# Mutating a nanobody against a glutathione-dependent formaldehyde-activating protein

Our target was a glutathione-dependent formaldehyde-activating protein from Alphaproteobacteria, possibly a single domain of it: MVRKGGCQCGQIRFEIVGELGQASICHCRMCQKAYGNFFAPLVSIKAGTLKWTKAEPSRFESSNFVRRGFCEKCGTPLTYESPESTSISISAFDHPENIEPIIQYGVEARLSYLGNLKDWPEHRTSDFFEEAPYLKNMASFQHPDED

We began with this nanobody, numbered sequentially along the chain: QVQLVESGGGPVEAGGSLRLSCAASGRTSDPVVDAWFRQAPGKEREFLSVLNGDGEIWSIADSVKGRFTMSRDPAKITVYLQMNGLKPEDTAVYYCAAKTKGGRFGHKNSEGYLDWGQGTQVTVSS

Backbone model:
Amino acid sequence: MVRKGGCQCGQIRFEIVGELGQASICHCRMCQKAYGNFFAPLVSIKAGTLKWTKAEPSRFESSNFVRRGFCEKCGTPLTYESPESTSISISAFDHPENIEPIIQYGVEARLSYLGNLKDWPEHRTSDFFEEAPYLKNMASFQHPDED
Amino acid sequence: QVQLVESGGGPVEAGGSLRLSCAASGRTSDPVVDAWFRQAPGKEREFLSVLNGDGEIWSIADSVKGRFTMSRDPAKITVYLQMNGLKPEDTAVYYCAAKTKGGRFGHKNSEGYLDWGQGTQVTVSS
Repeated sequence: MVRKGGCQCGQIRFEIVGELGQASICHCRMCQKAYGNFFAPLVSIKAGTLKWTKAEPSRFESSNFVRRGFCEKCGTPLTYESPESTSISISAFDHPENIEPIIQYGVEARLSYLGNLKDWPEHRTSDFFEEAPYLKNMASFQHPDED
Repeated sequence: QVQLVESGGGPVEAGGSLRLSCAASGRTSDPVVDAWFRQAPGKEREFLSVLNGDGEIWSIADSVKGRFTMSRDPAKITVYLQMNGLKPEDTAVYYCAAKTKGGRFGHKNSEGYLDWGQGTQVTVSS
């Protein structure tokens, strides 16, 4: 099975051939900051299964152990890397709905209000077309969820 | 434990080349992470290069970048260090190391490696 993904602008693309490792959520502060988010959704990549089919990510040293890959053009966070392993952001896959996390890490930094997510008021984008009509004409510059 | 034996050292003239080998046996885990270090007389062990589990160079020291290239055979039984453009300051005992598990130490820190060879002497004459 071949799974594909990349950054928002499409400069960076990858393929995974074979089985994925474990999918997880990491709540640690470094993951929160690196992903600009409440947590990082990651899936472990088995050795020898990853191929960068376009540009490779740019990387920064996040700690004495970890590098984090990202697209320098569009900012998409992509990887969590050490000499022992690589994980890829689940949201960078073309079909993230097929990669379900099964474990959480860094729960000491988990934002407690996440437990309330299902109770918050919900809206579709179309609910605001009267107040913000420009939303009807917004065009995405996102790379498609395919090659 | 991984058993490591370095070879290929010896005297060489400045500007010359050497290829060091490190025979590894007894590997029990994946991923395999291997590194080269060196120690000059009177100095601390110096990080040179480390390969990740896929055999790609993860990091290489600035002092040898562009001159030294690390690799590993596909069967993961021999680790190599190709050394070109050798200088007298490269004179040292060269050690291969194997990281048998992850840890809080960085990959450039000798304390993060449990298994070491006995070393091979490289002497670069001017």

Every structure and every effect on binding that follows was predicted by computation, and none was measured.

1. When G103E was modeled in the binder's CDR3, the complex with the target was stabilized. The starting design had no reliable placement, but now Glu103 rested against the target's Phe65 and hydrogen-bonded to its Tyr80. Glutamate has the reach and the polar tip that glycine lacks, which may have helped anchor the loop. This variant became the template, our best design so far and the base for the next step.

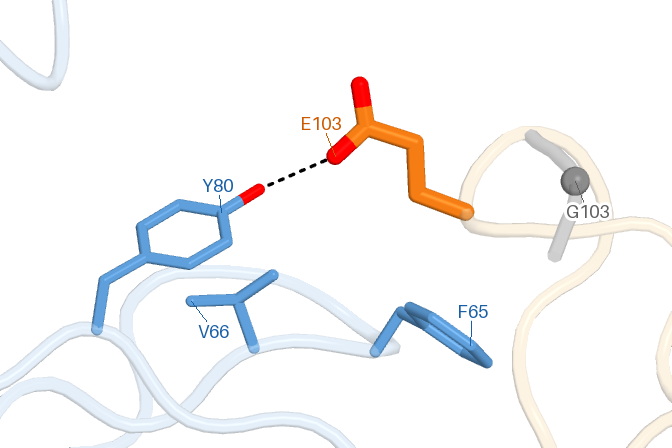
G103E near the target's Phe65, Val66 and Tyr80 (blue), with the old binder laid onto the new pose, the old residue gray and the new side chain orange. Throughout, dashed lines are the polar contacts of just the one model drawn; the text follows the consensus of the predictions, so the two can differ.

2. Under W58Q, in CDR2, predicted binding was severely impaired. Trp58 had lain against the target's Arg67, Glu81, Ser82 and Pro83, with a backbone hydrogen bond to Arg67. With glutamine, no dependable pose emerged. A broad ring can cover both a proline and an arginine's stem, and a slim polar chain presumably could not.

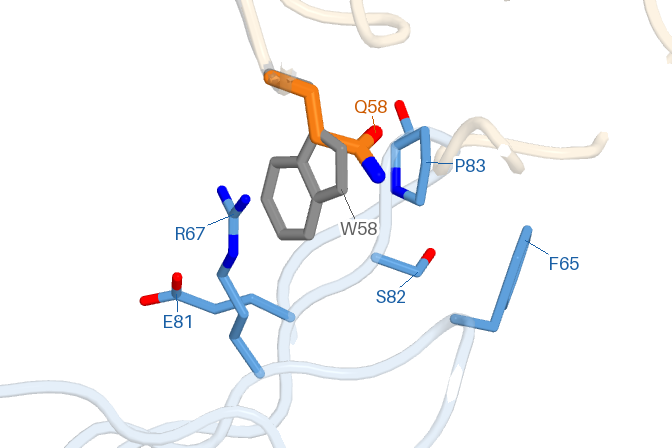
W58Q laid onto the earlier pose, beside the target's Arg67, Glu81, Ser82 and Pro83.

3. The S59Q variant was predicted to bind far less strongly. Ser59, also in CDR2, had only grazed the target's Arg67, yet glutamine left the binder without a convincing placement. So faint a contact did not explain the loss, though a longer side chain may have lacked room.

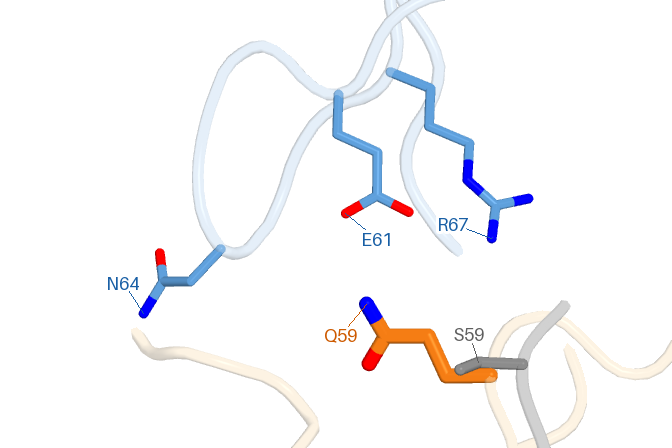
S59Q with the target's Glu61, Asn64 and Arg67.

4. Carrying G53D, the modeled complex appeared more stable than the template. This CDR2 position made the same backbone-to-backbone hydrogen bond with the target's Pro83 before and after, so the contacts offered no explanation. Aspartate is less flexible than glycine and may have steadied the loop. We carried Asp53 forward.

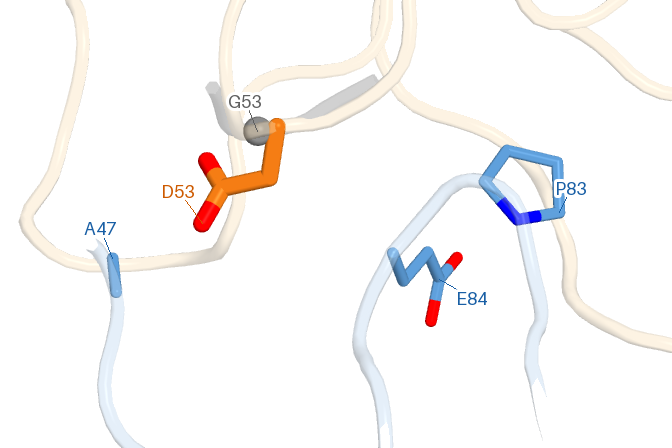
G53D with the target's Ala47, Pro83 and Glu84.

5. With G102T, in CDR3, predicted binding worsened. Gly102 had brushed the target's Phe65, whereas threonine made no lasting contact. Two hydrogen bonds also vanished, from the binder's Thr100 to the target's Glu84 and from the binder's His107 to the backbone of the target's Asn64. A branched side chain may have bent the loop out of position.

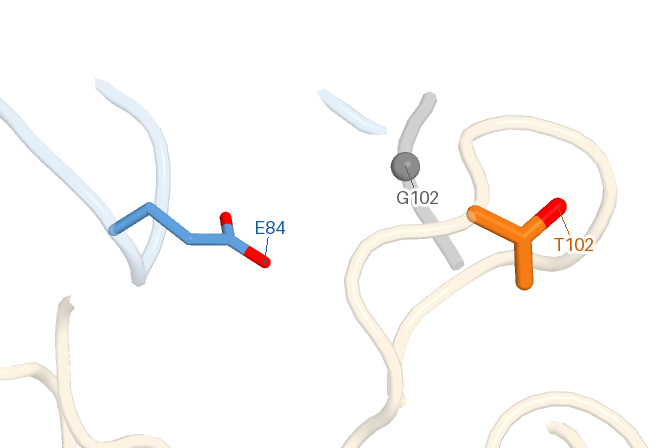
G102T with the target's Glu84.

6. When W58D and E103I were modeled together, the complex was greatly destabilized and had no credible pose. In the template, Trp58 had covered the target's Arg67 and Glu81 through Pro83, and Glu103 had leaned on its Phe65. Trading a ring for a small acid near the target's Glu81 looked costly, but we could not separate the two mutations.

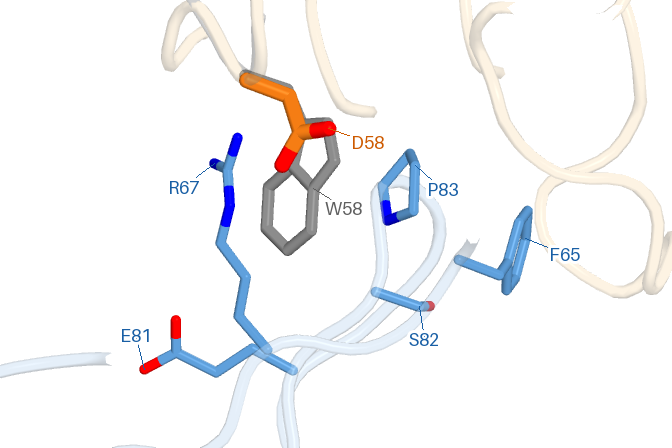
W58D laid onto the earlier pose, beside the target's Arg67, Glu81, Ser82 and Pro83.

7. Under W58M, computed binding was badly impaired. Methionine is large and hydrophobic, yet it gave no trustworthy pose where Trp58 had spanned the target's Arg67 and Pro83. Greasiness alone seemed insufficient, which pointed to the value of a flat, rigid ring.

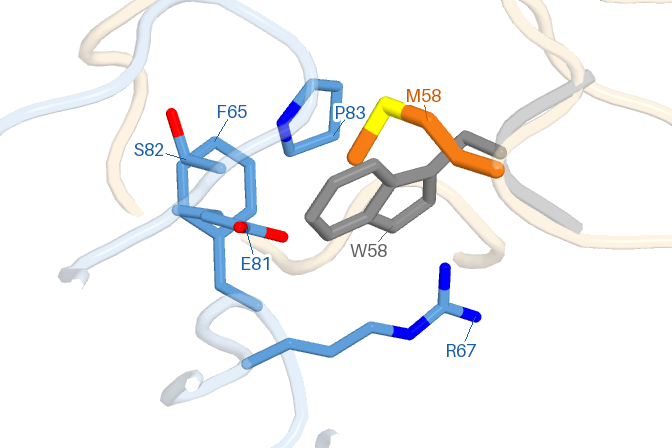
W58M laid onto the earlier pose, beside the target's Arg67, Glu81, Ser82 and Pro83.

8. The H107W variant was predicted to bind more strongly. His107, in CDR3, had touched the target's Pro83 and hydrogen-bonded to the backbone of its Asn64. Tryptophan gave up that bond but spread across Glu61, Asn64, Phe65 and Pro83, while the binder's Thr100 settled against Phe65. The wider ring likely buried more surface, and Trp107 joined the template.

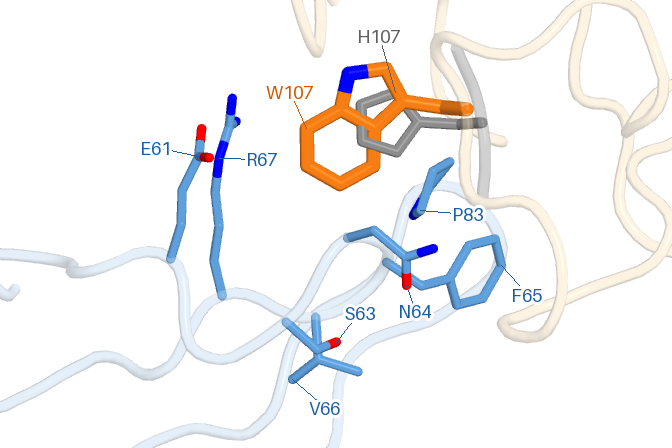
H107W with the target's Glu61, Asn64, Phe65 and Pro83.

9. Carrying F105L, the modeled complex appeared much less stable than the template. This CDR3 residue merely skimmed the target, at Asn64 before and Phe65 after. The binder's Trp107 gained a hydrogen bond to the Asn64 backbone but left Glu61, and its Thr100 left Phe65. Perhaps Phe105 had been supporting the loop's shape.

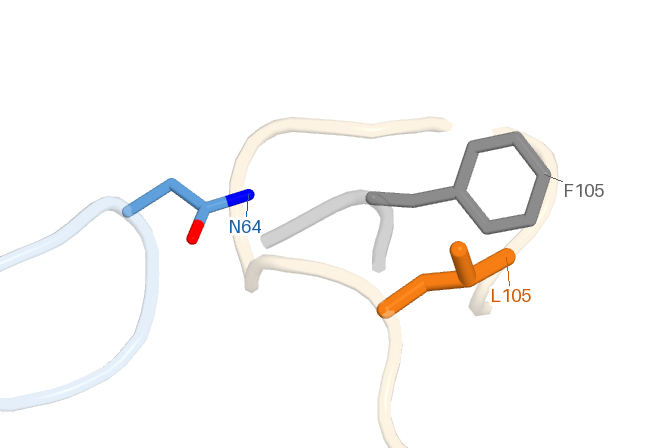
F105L with the target's Asn64.

10. With P31L in CDR1 and W107Y in CDR3, predicted binding worsened sharply, and no reliable pose remained. Pro31 had sat against the target's Glu84, and Trp107 against its Glu61, Asn64, Phe65 and Pro83. Losing proline's rigidity or shrinking the ring could each have mattered, and this step could not tell us which.

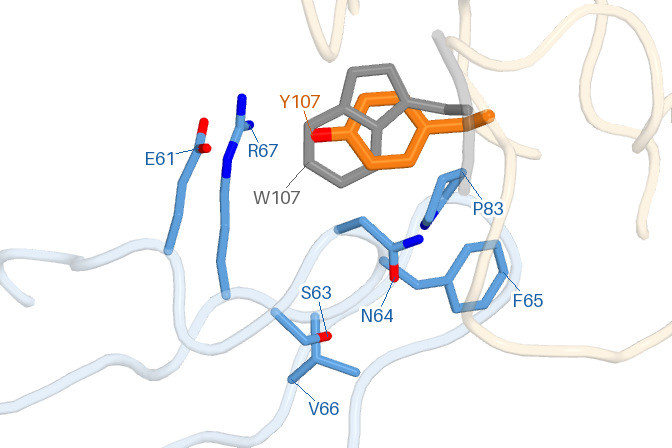
W107Y laid onto the earlier pose, beside the target's Glu61, Asn64, Phe65 and Pro83.

11. When D54S was modeled, the complex was essentially unaffected. Asp54, in CDR2, had only just reached the target's Ala47 and Gly48, and serine made no persistent contact. This position seemed peripheral, and we kept the template.

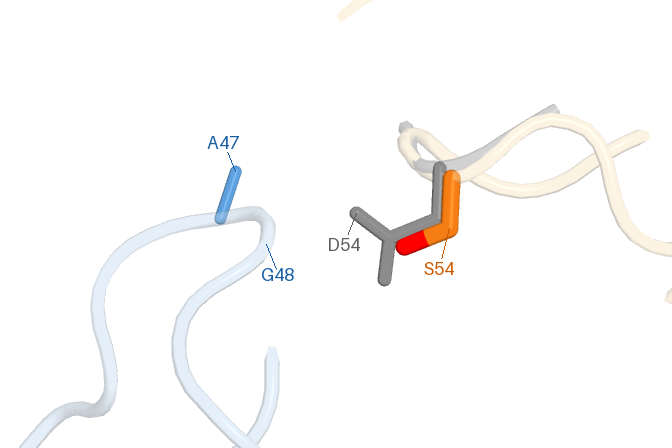
D54S with the target's Ala47 and Gly48.

12. Under W58F, predicted binding was roughly preserved. Phenylalanine kept all of tryptophan's contacts, suggesting that one nonpolar ring sufficed. Elsewhere, the binder's Ser59 hydrogen-bonded to the target's Glu61, its Lys99 formed a salt bridge with Glu84, and its Trp107 made a backbone-to-backbone hydrogen bond with Asn64. In exchange, the binder's Thr100 and Glu103 left Phe65, and Thr100 lost its bond to Glu84. With no clear gain, the template retained Trp58.

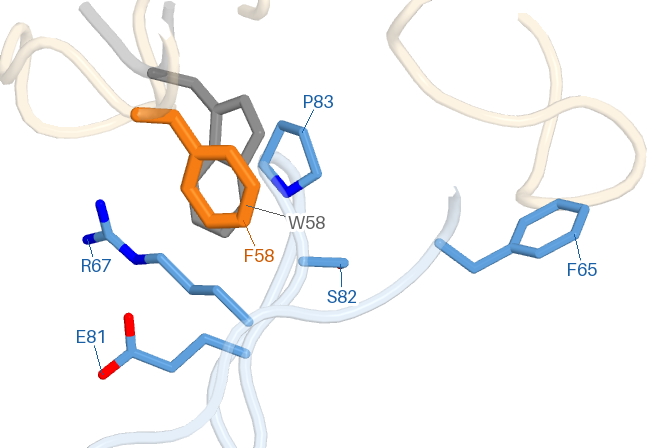
W58F with the target's Arg67, Glu81, Ser82 and Pro83.

13. The W58H variant was expected to bind much less strongly. Histidine yielded no dependable pose, so Trp58's contacts around the target's Arg67 and Pro83 were not reproduced. Although aromatic, histidine is smaller and more polar than phenylalanine, and this patch apparently called for a larger, more hydrophobic face.

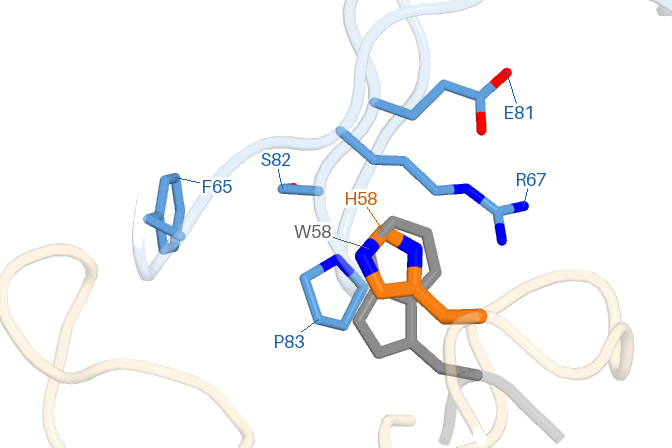
W58H with the target's Arg67, Glu81, Ser82 and Pro83.

14. Carrying R104K and F105D, both in CDR3, the modeled complex appeared far less stable than the template and had no convincing pose. Arg104 and Phe105 had each made only glancing contact with the target's Asn64, which explained little. The result fitted a structural role for Phe105, as in step 9, but the lysine could also have contributed.

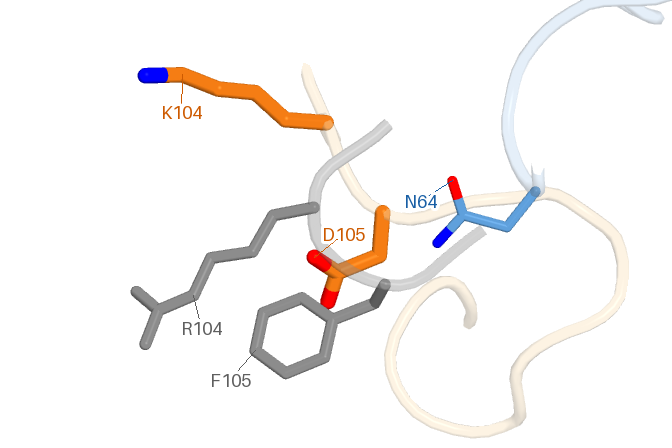
R104K and F105D with the target's Asn64.

15. With D53G, the reversal of step 4, predicted binding worsened drastically. Asp53 had made a backbone hydrogen bond to the target's Pro83, and now no credible pose was found. Glycine had made that same bond in an earlier template, so the contacts could not account for this. Loop flexibility may have become more costly once Trp107 was present.

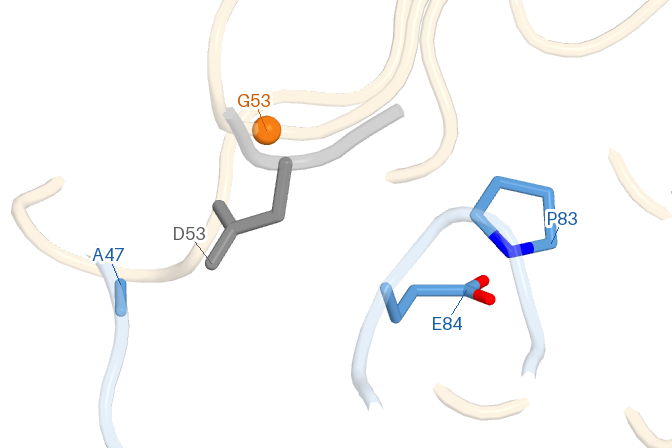
D53G with the target's Ala47, Pro83 and Glu84.

16. When N52G was modeled, the complex was strongly destabilized. Asn52, in CDR2, had pressed against the target's Pro83, which glycine scarcely reached. The binder's Trp107 also lost touch with the target's Glu61, although it gained a hydrogen bond to the Phe65 backbone. Removing the side chain likely loosened the fit around Pro83.

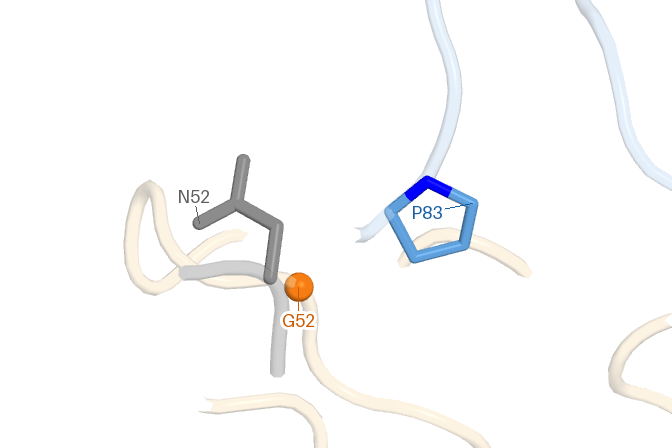
N52G with the target's Pro83.

17. Under W58F and K99R together, predicted binding was improved. Phe58 kept tryptophan's contacts, and Arg99, in CDR3, formed a salt bridge with the target's Glu84, where the template's lysine had made no stable contact. The other exchanges of step 12 recurred, and the binder's Glu56 came near the target's like-charged Glu56. Since W58F alone had been neutral, arginine seemed to supply the gain, at least alongside Phe58. Lysine had also bridged to Glu84 in step 12, so arginine's broader charged group may simply have paired better. We kept both mutations.

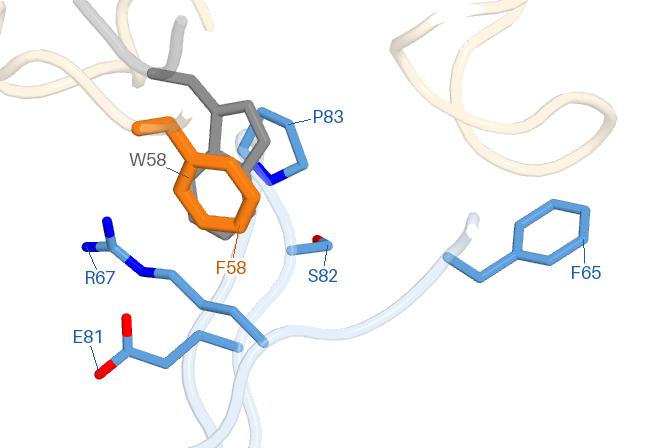
W58F with the target's Phe65, Arg67, Glu81, Ser82 and Pro83.

That last variant was the best overall, with a confidently modeled interface and far better predicted binding than the start. It carried G53D, W58F, K99R, G103E and H107W: QVQLVESGGGPVEAGGSLRLSCAASGRTSDPVVDAWFRQAPGKEREFLSVLNDDGEIFSIADSVKGRFTMSRDPAKITVYLQMNGLKPEDTAVYYCAARTKGERFGWKNSEGYLDWGQGTQVTVSS

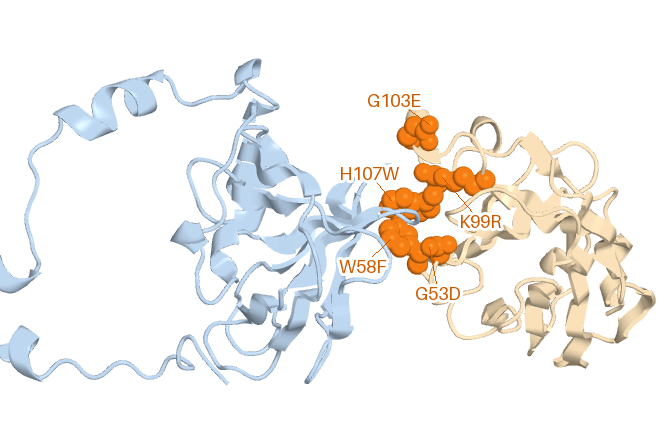
The final complex, with the target pale blue, the binder pale orange and the side chains that differ from the start as orange spheres.

So what did this target want? The predictions favored two large aromatic side chains around its Pro83. Phenylalanine or tryptophan at binder position 58 covered the target's Arg67 and Glu81 through Pro83, while tryptophan at 107 extended across its Glu61, Asn64, Phe65 and Val66. The binder's Pro31, Val33 and Asn52 filled in around the target's Pro83 and Glu84, and aspartate was preferred to glycine at 53, whose backbone bonded to Pro83.

The target's acids were met by complementary binder groups: Arg99 at Glu84, and Lys108 and the small, polar Ser59 at Glu61. Glutamate at binder position 103 helped establish a pose, although its contacts did not persist.

The predictions disfavored glutamine, methionine or histidine at binder position 58, glycine at 52 or 53, glutamine at 59, threonine at 102 and leucine at 105. Those last three replaced residues that had hardly touched the target, so a faint contact was no guarantee that a position was free to change.